User: The target is a type II toxin-antitoxin system Phd/YefM family antitoxin from Mobiluncus.

Target sequence: MNFYTARELRNTPKELWKDLEDDGMAVITKNGKPAALMFKVDGRTLEETAWAVRQVRFNETLRKMRVRAESMGFMTDEEIEAEIAAAREEMHDAA

Starting minibinder sequence: MSKKIKKKMKKFRELVEEFIENPKEGQEELNEFLEEIYEEAGENEESAAFSAKAGAKVEAIIKAQ

A model of the two together, with the target as the first chain:
């Protein structure tokens, strides 16, 4: 995975675009830390790529909510399974 | 249940309904709400309980689809 600082993004844009075309992805760093992820897209893939990224972010939100809830003792395995069963019933009834 | 949590429950139900009917358009607004209640979960037990249940409910909906 190719990494670029904000300065390199400004000063060597041709290399960034070439690597993006060749590898499909590039990382922008700030202060030595990952700050942005760039994806090669076109008119056919833009919406699907954006959707995939939103899915990752959504799943990360849910994952950290679950981890905190479990660490605080709010959700047992039985409680989680009950919510799954209830949701399946709601979707079946709504159909 | 506090007035604050009752209000958030109503908003949550609206966002979940929209997410079920139109996942692509509803997901972003639902995720913003989930992030908000995640930040609030550290404030008191009522907010933490709501956050836990909301997160579990959304996960269950995704698995049921």
């Amino acid at each position: 995975m190719n990494f670029y600082t904000a300065r390199e993004l400004r000063n060597t844009p041709k290399e960034l675009w070439k690597d993006l075309e060749d590898d499909g992805m590039a990382v922008i760093t700030k202060n030595g830390k990952p700050a942005a992820l760039m994806f090669k897209v076109d008119g056919r893939t833009l919406e699907e790529t954006a959707w995939a990224v939103r899915q990752v972010r959504f799943n990360e939100t849910l994952r950290k909510m679950r981890v905190r809830a479990e660490s605080m003792g709010f959700m047992t395995d039985e409680e989680i399974e009950a919510e799954i069963a209830a949701a399946r019933e709601e979707m079946h009834d709504a159909a | 249940m506090s007035k604050k949590i009752k209000k958030k429950m109503k908003k949550f139900r609206e966002l979940v309904e929209e997410f079920i009917e139109n996942p692509k358009e509803g997901q972003e607004e639902l995720n913003e709400f989930l992030e908000e209640i995640y930040e609030e979960a550290g404030e008191n037990e009522e907010s933490a309980a709501f956050s836990a249940k909301a997160g579990a409910k959304v996960e269950a909906i995704i698995k049921a689809q």

Expert: Every structure and outcome here reflects a computed view of the interface, not a laboratory measurement.

User: The first step changes the binder by Glu45Gln, Ala52Ile, Glu59His and Ile61Glu. Is it true, as my colleague thinks, that this variant is predicted to bind more poorly than the start?

Expert: Yes, far more poorly, so the start remains the running best. Originally, binder Ala52 sits against target Phe74 and Met75, and binder Glu59 forms a salt bridge with target Arg66. The variant has no reliable placement on the target. Crowding by isoleucine or loss of the charge pair could be responsible, but the replacements cannot be judged separately.

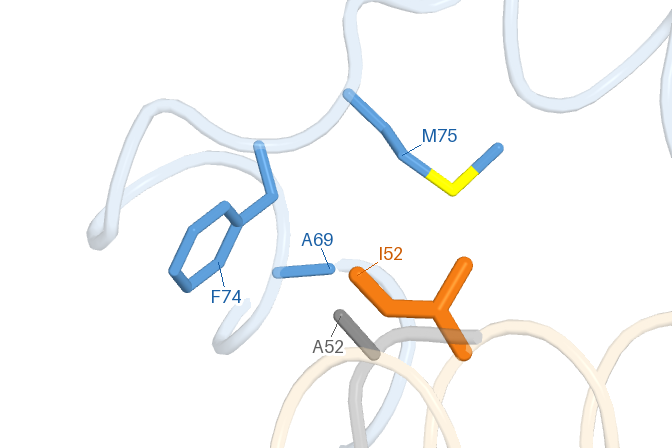
Binder Ala52Ile is shown near target Ala69, Phe74 and Met75, with the old side chain gray, the new one orange and the target's residues blue. Only one of the repeated predictions is pictured each time, with dashes for its possible hydrogen bonds; the discussion ignores those that don't recur across predictions.

User: Explain what Tyr38Leu with Ser47Glu does to predicted binding.

Expert: It leaves predicted binding about unchanged, and neither is kept. Like the tyrosine, binder Leu38 lies against target Lys64, Met65 and Arg68 and keeps a backbone hydrogen bond with Arg68. The tyrosine's side-chain hydrogen bond to that arginine disappears, which suggests it adds little. Binder position 47 has no consistent contact with the target in either form.

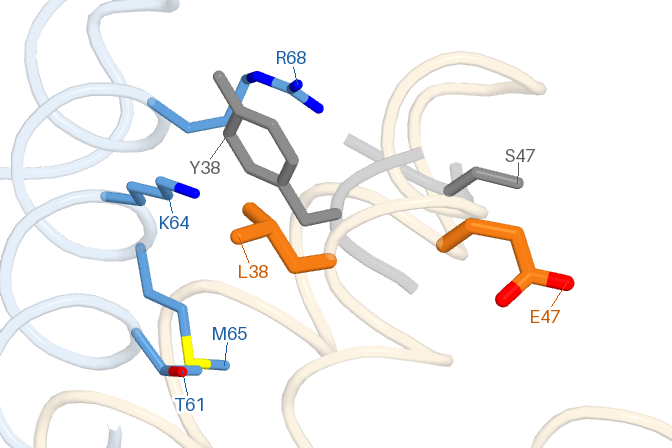
Binder Tyr38Leu and Ser47Glu are shown with target Thr61, Lys64, Met65 and Arg68.

User: Which direction does binding move with Leu30Ser and Glu35Asp?

Expert: Sharply downward in the prediction, so the start stays. In the binder's second helix, Leu30 rests on target Phe58 and Glu35 on target Thr61. With both shortened, no dependable complex emerges. A small, polar serine is probably a poor substitute for leucine against an aromatic ring, though the aspartate may contribute.

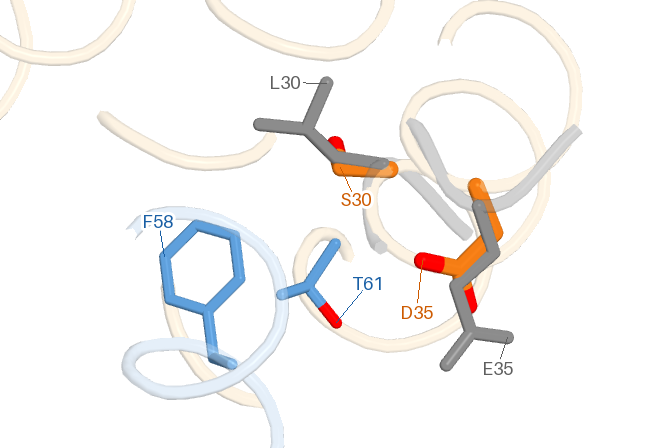
Binder Glu35Asp and Leu30Ser are overlaid on the earlier design's pose, beside target Phe58 and Thr61.

User: My colleague thinks the variant with Asn31Trp, Gly42Asp, Val58Trp and Ile62Asp binds more poorly than the running best. Is that so?

Expert: Yes, predicted binding is far weaker, and all are discarded. Binder Asn31, Val58 and Ile62 gather around target Phe58, and the asparagine also hydrogen-bonds to target Thr61. The variant's position is uncertain. Plausibly the tryptophans overfill this cluster, or aspartate at binder position 62 brings charge into a nonpolar spot.

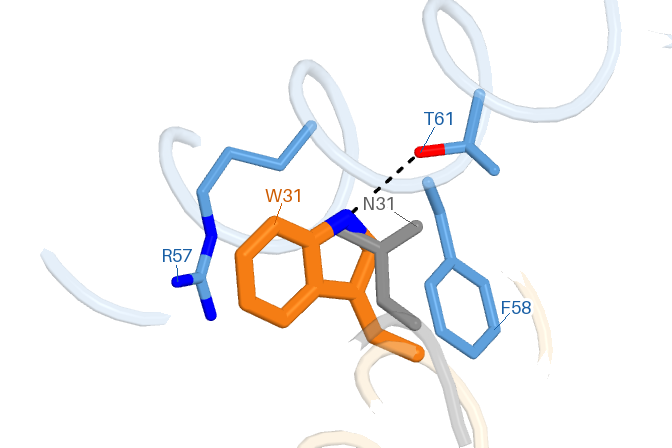
Binder Asn31Trp is shown with target Arg57, Phe58 and Thr61.

User: Explain how Lys24Val and Gln27Met affect binding.

Expert: They leave modelled binding much as it is, and are not carried forward. Binder Val24 touches target Trp51, as the lysine does. Binder Met27 gives up glutamine's hydrogen bonds to target Gln55 and the backbone of target Arg54, and instead lies against those residues while still meeting target Trp51 and Phe58. Nonpolar contact seems to roughly repay the lost bonds. Elsewhere, binder Gln65 leaves target Met91.

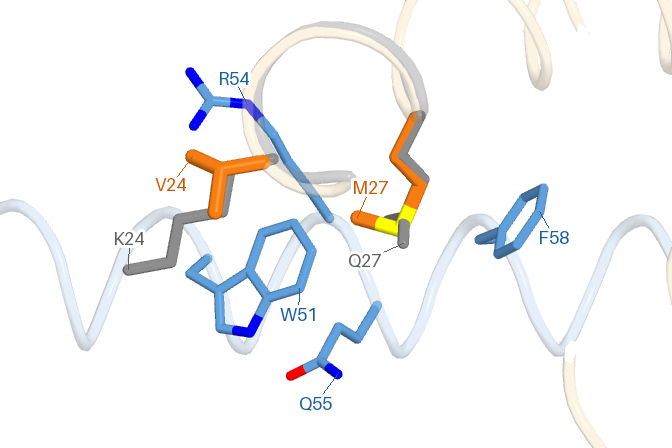
Binder Gln27Met and Lys24Val are shown with target Trp51, Arg54, Gln55 and Phe58, the old binder overlaid on the new pose.

User: Which way does binding go with Gln27Leu and Glu59Leu?

Expert: Nowhere; the prediction stays about flat, and the start holds. Binder Leu27 meets the same target residues as the methionine. Binder Leu59 loses the salt bridge to target Arg66 and the contact with target Leu62, while binder Leu34 gains target Phe58 and binder Glu45 gains target Phe74. The bridge therefore looks dispensable, although these gains may mask a cost.

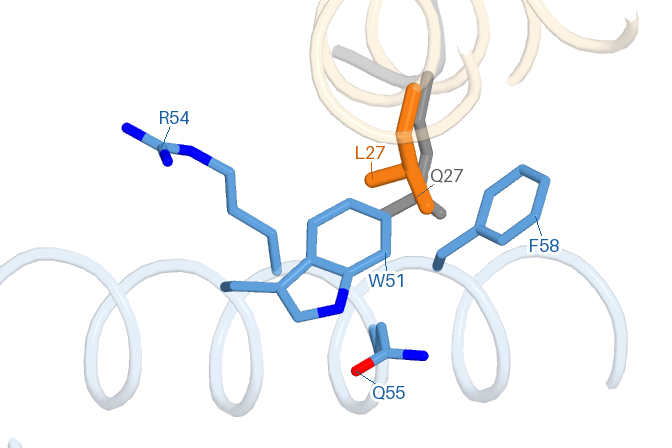
Binder Gln27Leu is shown among target Trp51, Arg54, Gln55 and Phe58.

User: Is my colleague right that Leu34Arg with Ile62Lys binds more poorly than the running best?

Expert: Yes, it is predicted to bind far more poorly and is dropped. Binder Leu34 covers target Met65, and binder Ile62 leans on target Phe58. With both charged, the binder finds no convincing position. The likely reason is the cost of pulling charged groups out of water and onto nonpolar side chains.

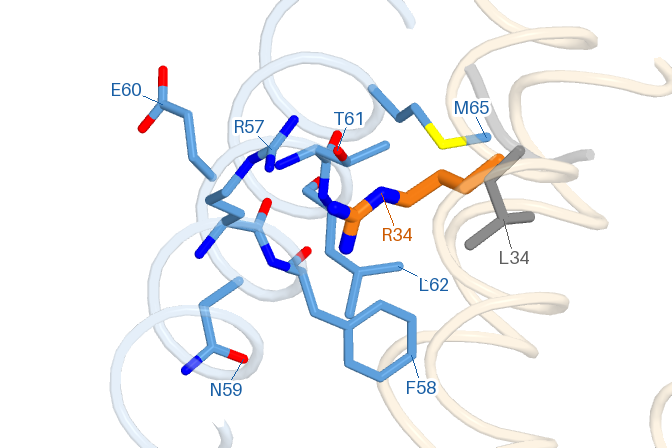
Binder Leu34Arg is overlaid on the earlier design's pose, near target residues including Phe58, Thr61, Leu62 and Met65.

User: Explain what Gln27Ile and Ala49Arg do to binding.

Expert: They enhance predicted binding, and this variant becomes the running best. Binder Ile27 trades glutamine's hydrogen bonds for packing across target Trp51, Arg54, Gln55 and Phe58. Binder Arg49 keeps alanine's contact with target Phe74, and binder Leu34 now reaches target Phe58. Isoleucine's branched shape may suit the aromatic patch, or arginine's long chain may cover its ring better. Methionine and leucine at binder position 27 have the same partners without an overall gain, so the contacts alone don't settle it.

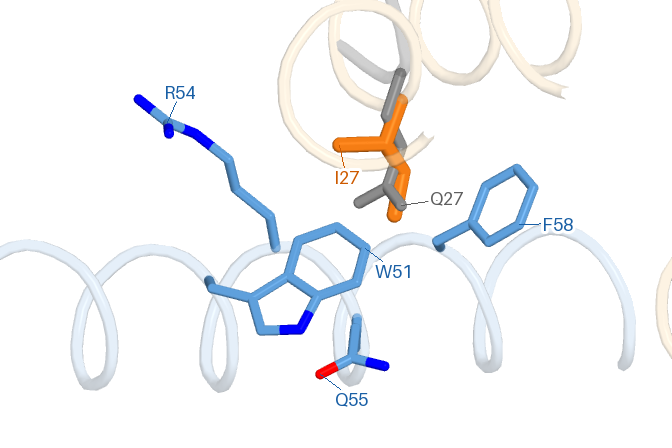
Binder Gln27Ile is shown among target Trp51, Arg54, Gln55 and Phe58.

User: In which direction do Gly42Lys and Ala64Leu move binding?

Expert: Neither; computed binding stays level, and both are left behind. Binder Lys42 makes fuller contact with target Arg68, but brings like charges together. Binder Leu64 stays on target Arg88 and exchanges target Ala87 for Met91, while binder Glu28 settles against target Arg54. Added contact and repulsion may cancel.

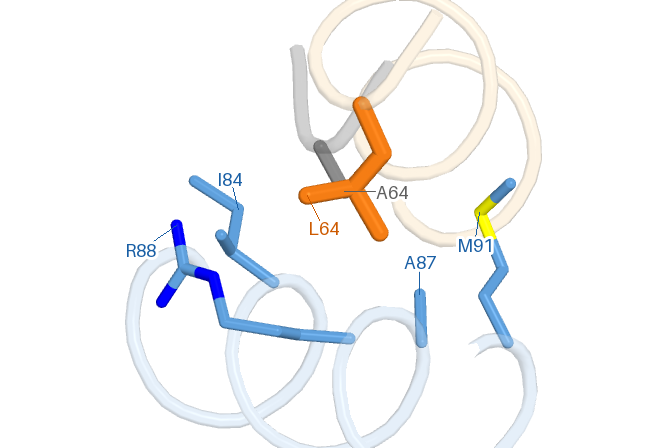
Binder Ala64Leu is shown with target Ile84, Ala87, Arg88 and Met91.

User: My colleague expects Glu21Lys with Ile61Val to bind more poorly than the running best. What is your opinion?

Expert: No, predicted binding is comparable, and the running best stands. Binder position 21 makes no lasting target contact with either charge. Binder Ile61 only grazes target Ala87, and valine only grazes target Ala87 and Met91, so trimming this side chain probably sacrifices little.

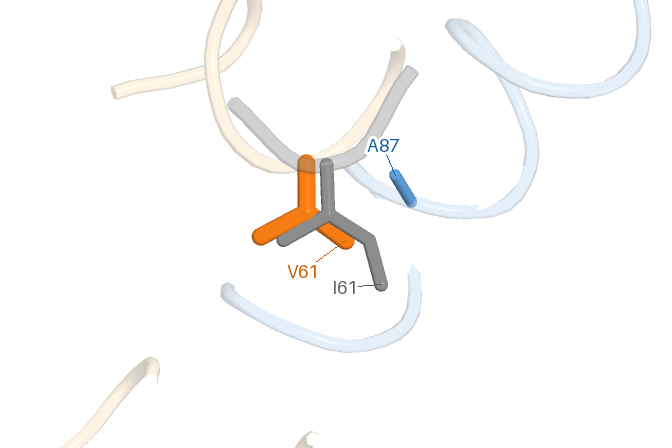
Binder Ile61Val is shown beside target Ala87.

User: Explain the effect of Ile20Leu, Pro23Tyr, Glu35Phe and Ala64Ser on binding.

Expert: They impair predicted binding and are not kept. Binder Ser64 loses alanine's contacts with target Ala87 and Arg88, merely brushing target Met91. Binder Phe35 hardly reaches target Thr61, where glutamate rests, and binder Leu20 loses a faint touch on target Met91. Binder Tyr23 does settle on target Trp51, and binder Ala56 on target Glu83, but the losses apparently weigh more.

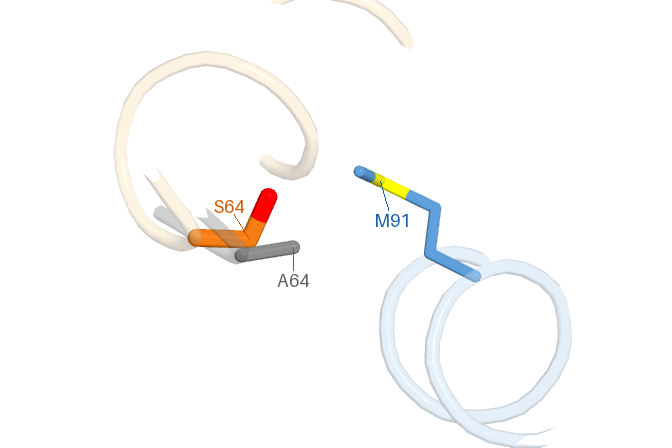
Binder Ala64Ser is shown near target Met91, the old binder overlaid on the new pose.

User: Where does binding move with Phe19Leu, Ile27Leu, Tyr38Glu and Ala41Thr?

Expert: Far downward, as modelled, so nothing carries forward. Binder Phe19 and Ile27 both contact target Phe58, and binder Tyr38 spans target Lys64, Met65 and Arg68. The variant cannot be placed with confidence. Since an earlier step tolerates leucine at binder position 27, the lost ring at 19 and the charge at 38 are likelier causes, though Ala41Thr, near target Arg68, cannot be excluded.

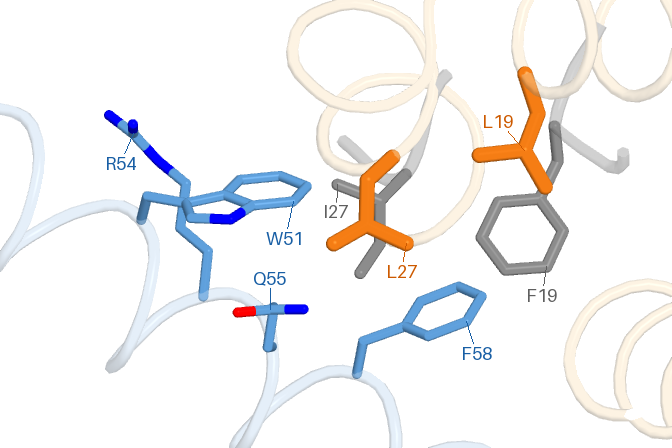
Binder Ile27Leu and Phe19Leu are shown with target Trp51, Arg54, Gln55 and Phe58.

User: Is it true, as my colleague thinks, that Asn31Asp, Leu34Val, Ala48Gly and Ala52Ile give poorer binding than the running best?

Expert: Yes, the prediction is far poorer, and the set is rejected. Binder Asn31 and Leu34 adjoin target Phe58, while binder Ala48 and Ala52 adjoin target Phe74. No trustworthy arrangement remains, perhaps because both patches are disturbed at once. Ala52Ile also appears in the first step's steep decline, but neither step isolates it.

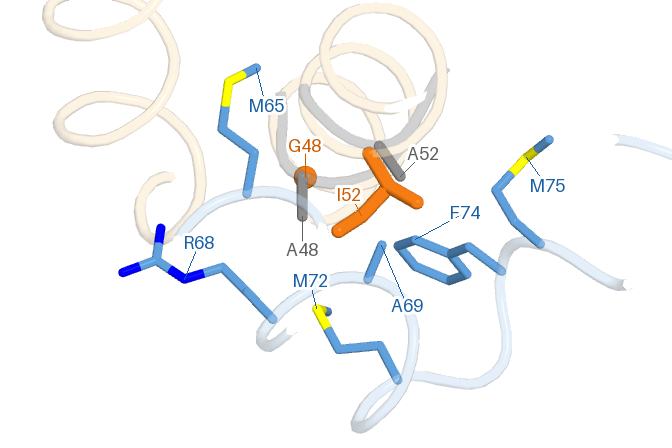
Binder Ala52Ile and Ala48Gly are overlaid on the earlier design's pose, near target residues including Ala69, Met72, Phe74 and Met75.

User: Explain what Arg13Lys and Gly55Gln do to binding.

Expert: They leave expected binding essentially unchanged and are not adopted. Binder position 13 has no regular target partner before or after. Binder Gln55 reaches target Leu62, Met65 and Arg66, where glycine scarcely makes contact. There is evidently room for a side chain, but the added contacts don't explain the level result.

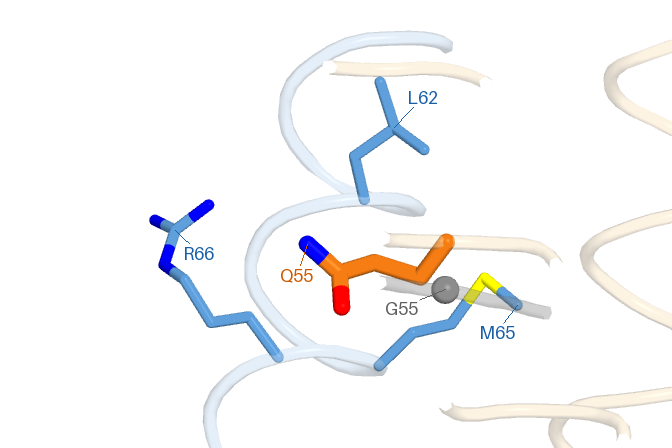
Binder Gly55Gln is shown with target Leu62, Met65 and Arg66.

User: Which direction does binding take with Tyr38Phe and Lys57Arg?

Expert: It stays flat in the prediction, so the running best is unchanged. Binder Phe38 retains the packing on target Lys64, Met65 and Arg68 without the hydroxyl's hydrogen bond, again suggesting that the packing matters more. Binder Arg57 keeps the salt bridge to target Glu90 and also pairs with target Glu83, and binder Glu28 nestles against target Arg54, without a clear net benefit.

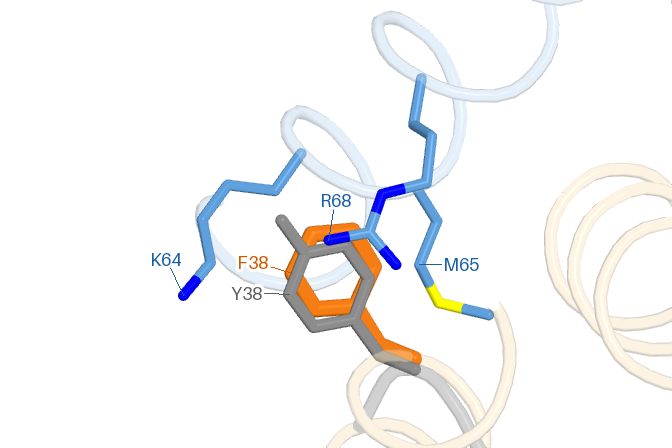
Binder Tyr38Phe is shown with target Lys64, Met65 and Arg68.

User: My colleague thinks the variant with Glu17Gln, Glu21Lys, Lys24Arg and Lys57Arg binds more poorly than the running best. Do you agree?

Expert: No, it is predicted to bind more strongly and becomes the running best. Binder positions 17 and 21, previously unengaged, now touch target Ala94, and binder Gln17 hydrogen-bonds to the side chain and backbone of target Glu90. Binder Arg13 gains a salt bridge to that glutamate, and binder Val16 and Ile20 close against it. Binder Arg57 pairs with target Glu83 and Glu90 and lies along target Ala86 and Ala87, while binder Arg24 keeps lysine's contacts with target Glu48 and Trp51.

Removing negative charge may let the binder's first helix approach this acidic stretch. Glu21Lys and Lys57Arg each appear earlier without an overall gain, which hints at Glu17Gln or the combination, but no replacement is isolated.

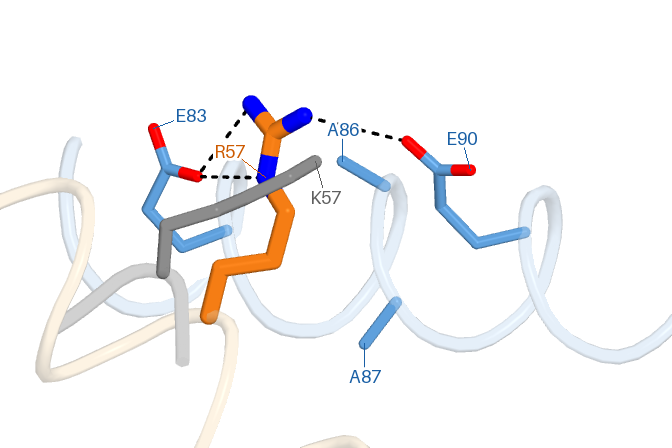
Binder Lys57Arg is shown with target Glu83, Ala86, Ala87 and Glu90.

User: Explain how Ile20Val with Val58Trp affects binding.

Expert: It severely impairs predicted binding, and neither is retained. Binder Ile20 touches target Glu90, Met91 and Ala94, and binder Val58 fits against target Phe58 and Leu62. The variant has no well-defined place on the target. Both steps containing Val58Trp end this way, suggesting too little room for tryptophan, although shortening binder position 20 may also cost something.

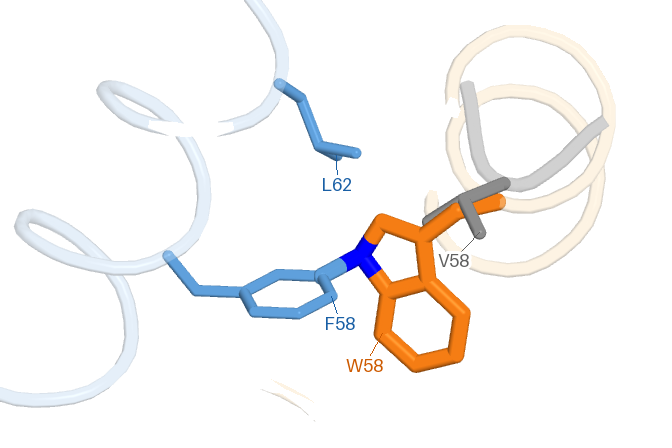
Binder Val58Trp is shown beside target Phe58 and Leu62.

User: Which way does binding move with Arg13Phe, Glu28Trp, Ala48Val and Ala52Leu?

Expert: Downward, by prediction, so the running best stays. Binder Phe13 loses the salt bridge to target Glu90, and binder Val16 and Gln17 also let go of that glutamate. Binder Trp28 still touches target Arg54 but cannot pair with its charge. Binder Val48 loses target Phe74, while binder Leu52 exchanges target Met75 for Arg68. The lost polar contacts plausibly outweigh a new hydrogen bond from binder Glu35 to target Thr61, and the added bulk may contribute.

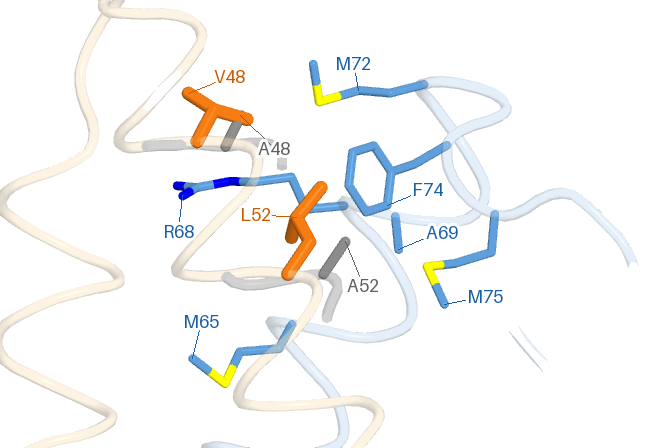
Binder Ala52Leu and Ala48Val are shown with target Met65, Arg68, Ala69, Met72, Phe74 and Met75.

User: Which design is best overall?

Expert: It carries Glu17Gln, Glu21Lys, Lys24Arg, Gln27Ile, Ala49Arg and Lys57Arg. It is predicted to bind far better than the start, with a confidently modelled interface.

Final sequence: MSKKIKKKMKKFRELVQEFIKNPREGIEELNEFLEEIYEEAGENEESARFSAKAGARVEAIIKAQ

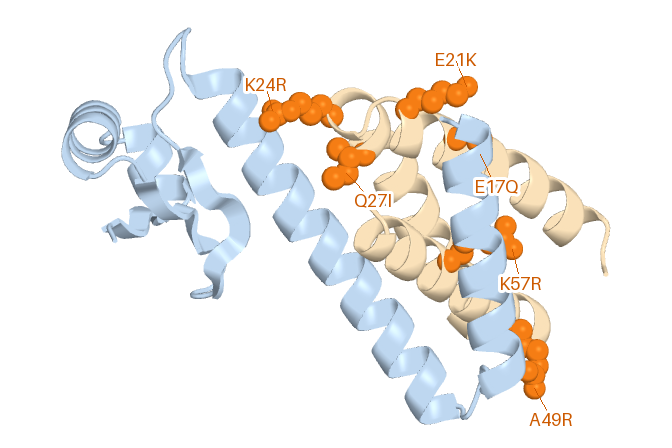
The whole final complex is shown with the target pale blue, the binder pale orange and the side chains that differ from the start as orange spheres.

User: What does this target want from a binder?

Expert: The predictions favor a largely nonpolar cradle around target Phe58, formed by binder Phe19, Ile27, Leu30, Leu34, Val58 and Ile62, with Asn31 alongside hydrogen-bonding to target Thr61. Binder Leu34, Ile37 and Tyr38 continue this surface over target Met65, and position 38 also accepts leucine or phenylalanine. Near target Phe74, the favored design keeps small alanines at binder positions 48 and 52, beside Arg49.

Around that core, the predictions favor complementary polar groups: binder Arg13, Gln17 and Arg57 toward the target's acidic stretch from Glu83 to Glu90, binder Arg24 toward target Glu48, and binder Glu28 and Glu35 toward target Arg54 and Arg57, respectively.

Because the replacements come in groups, the cautions are inferences. The predictions disfavor charged or small polar residues in place of binder Leu30, Leu34 or Ile62, tryptophan at binder position 58, bulk at binder position 52, and changes that detach the binder's first helix from target Glu90.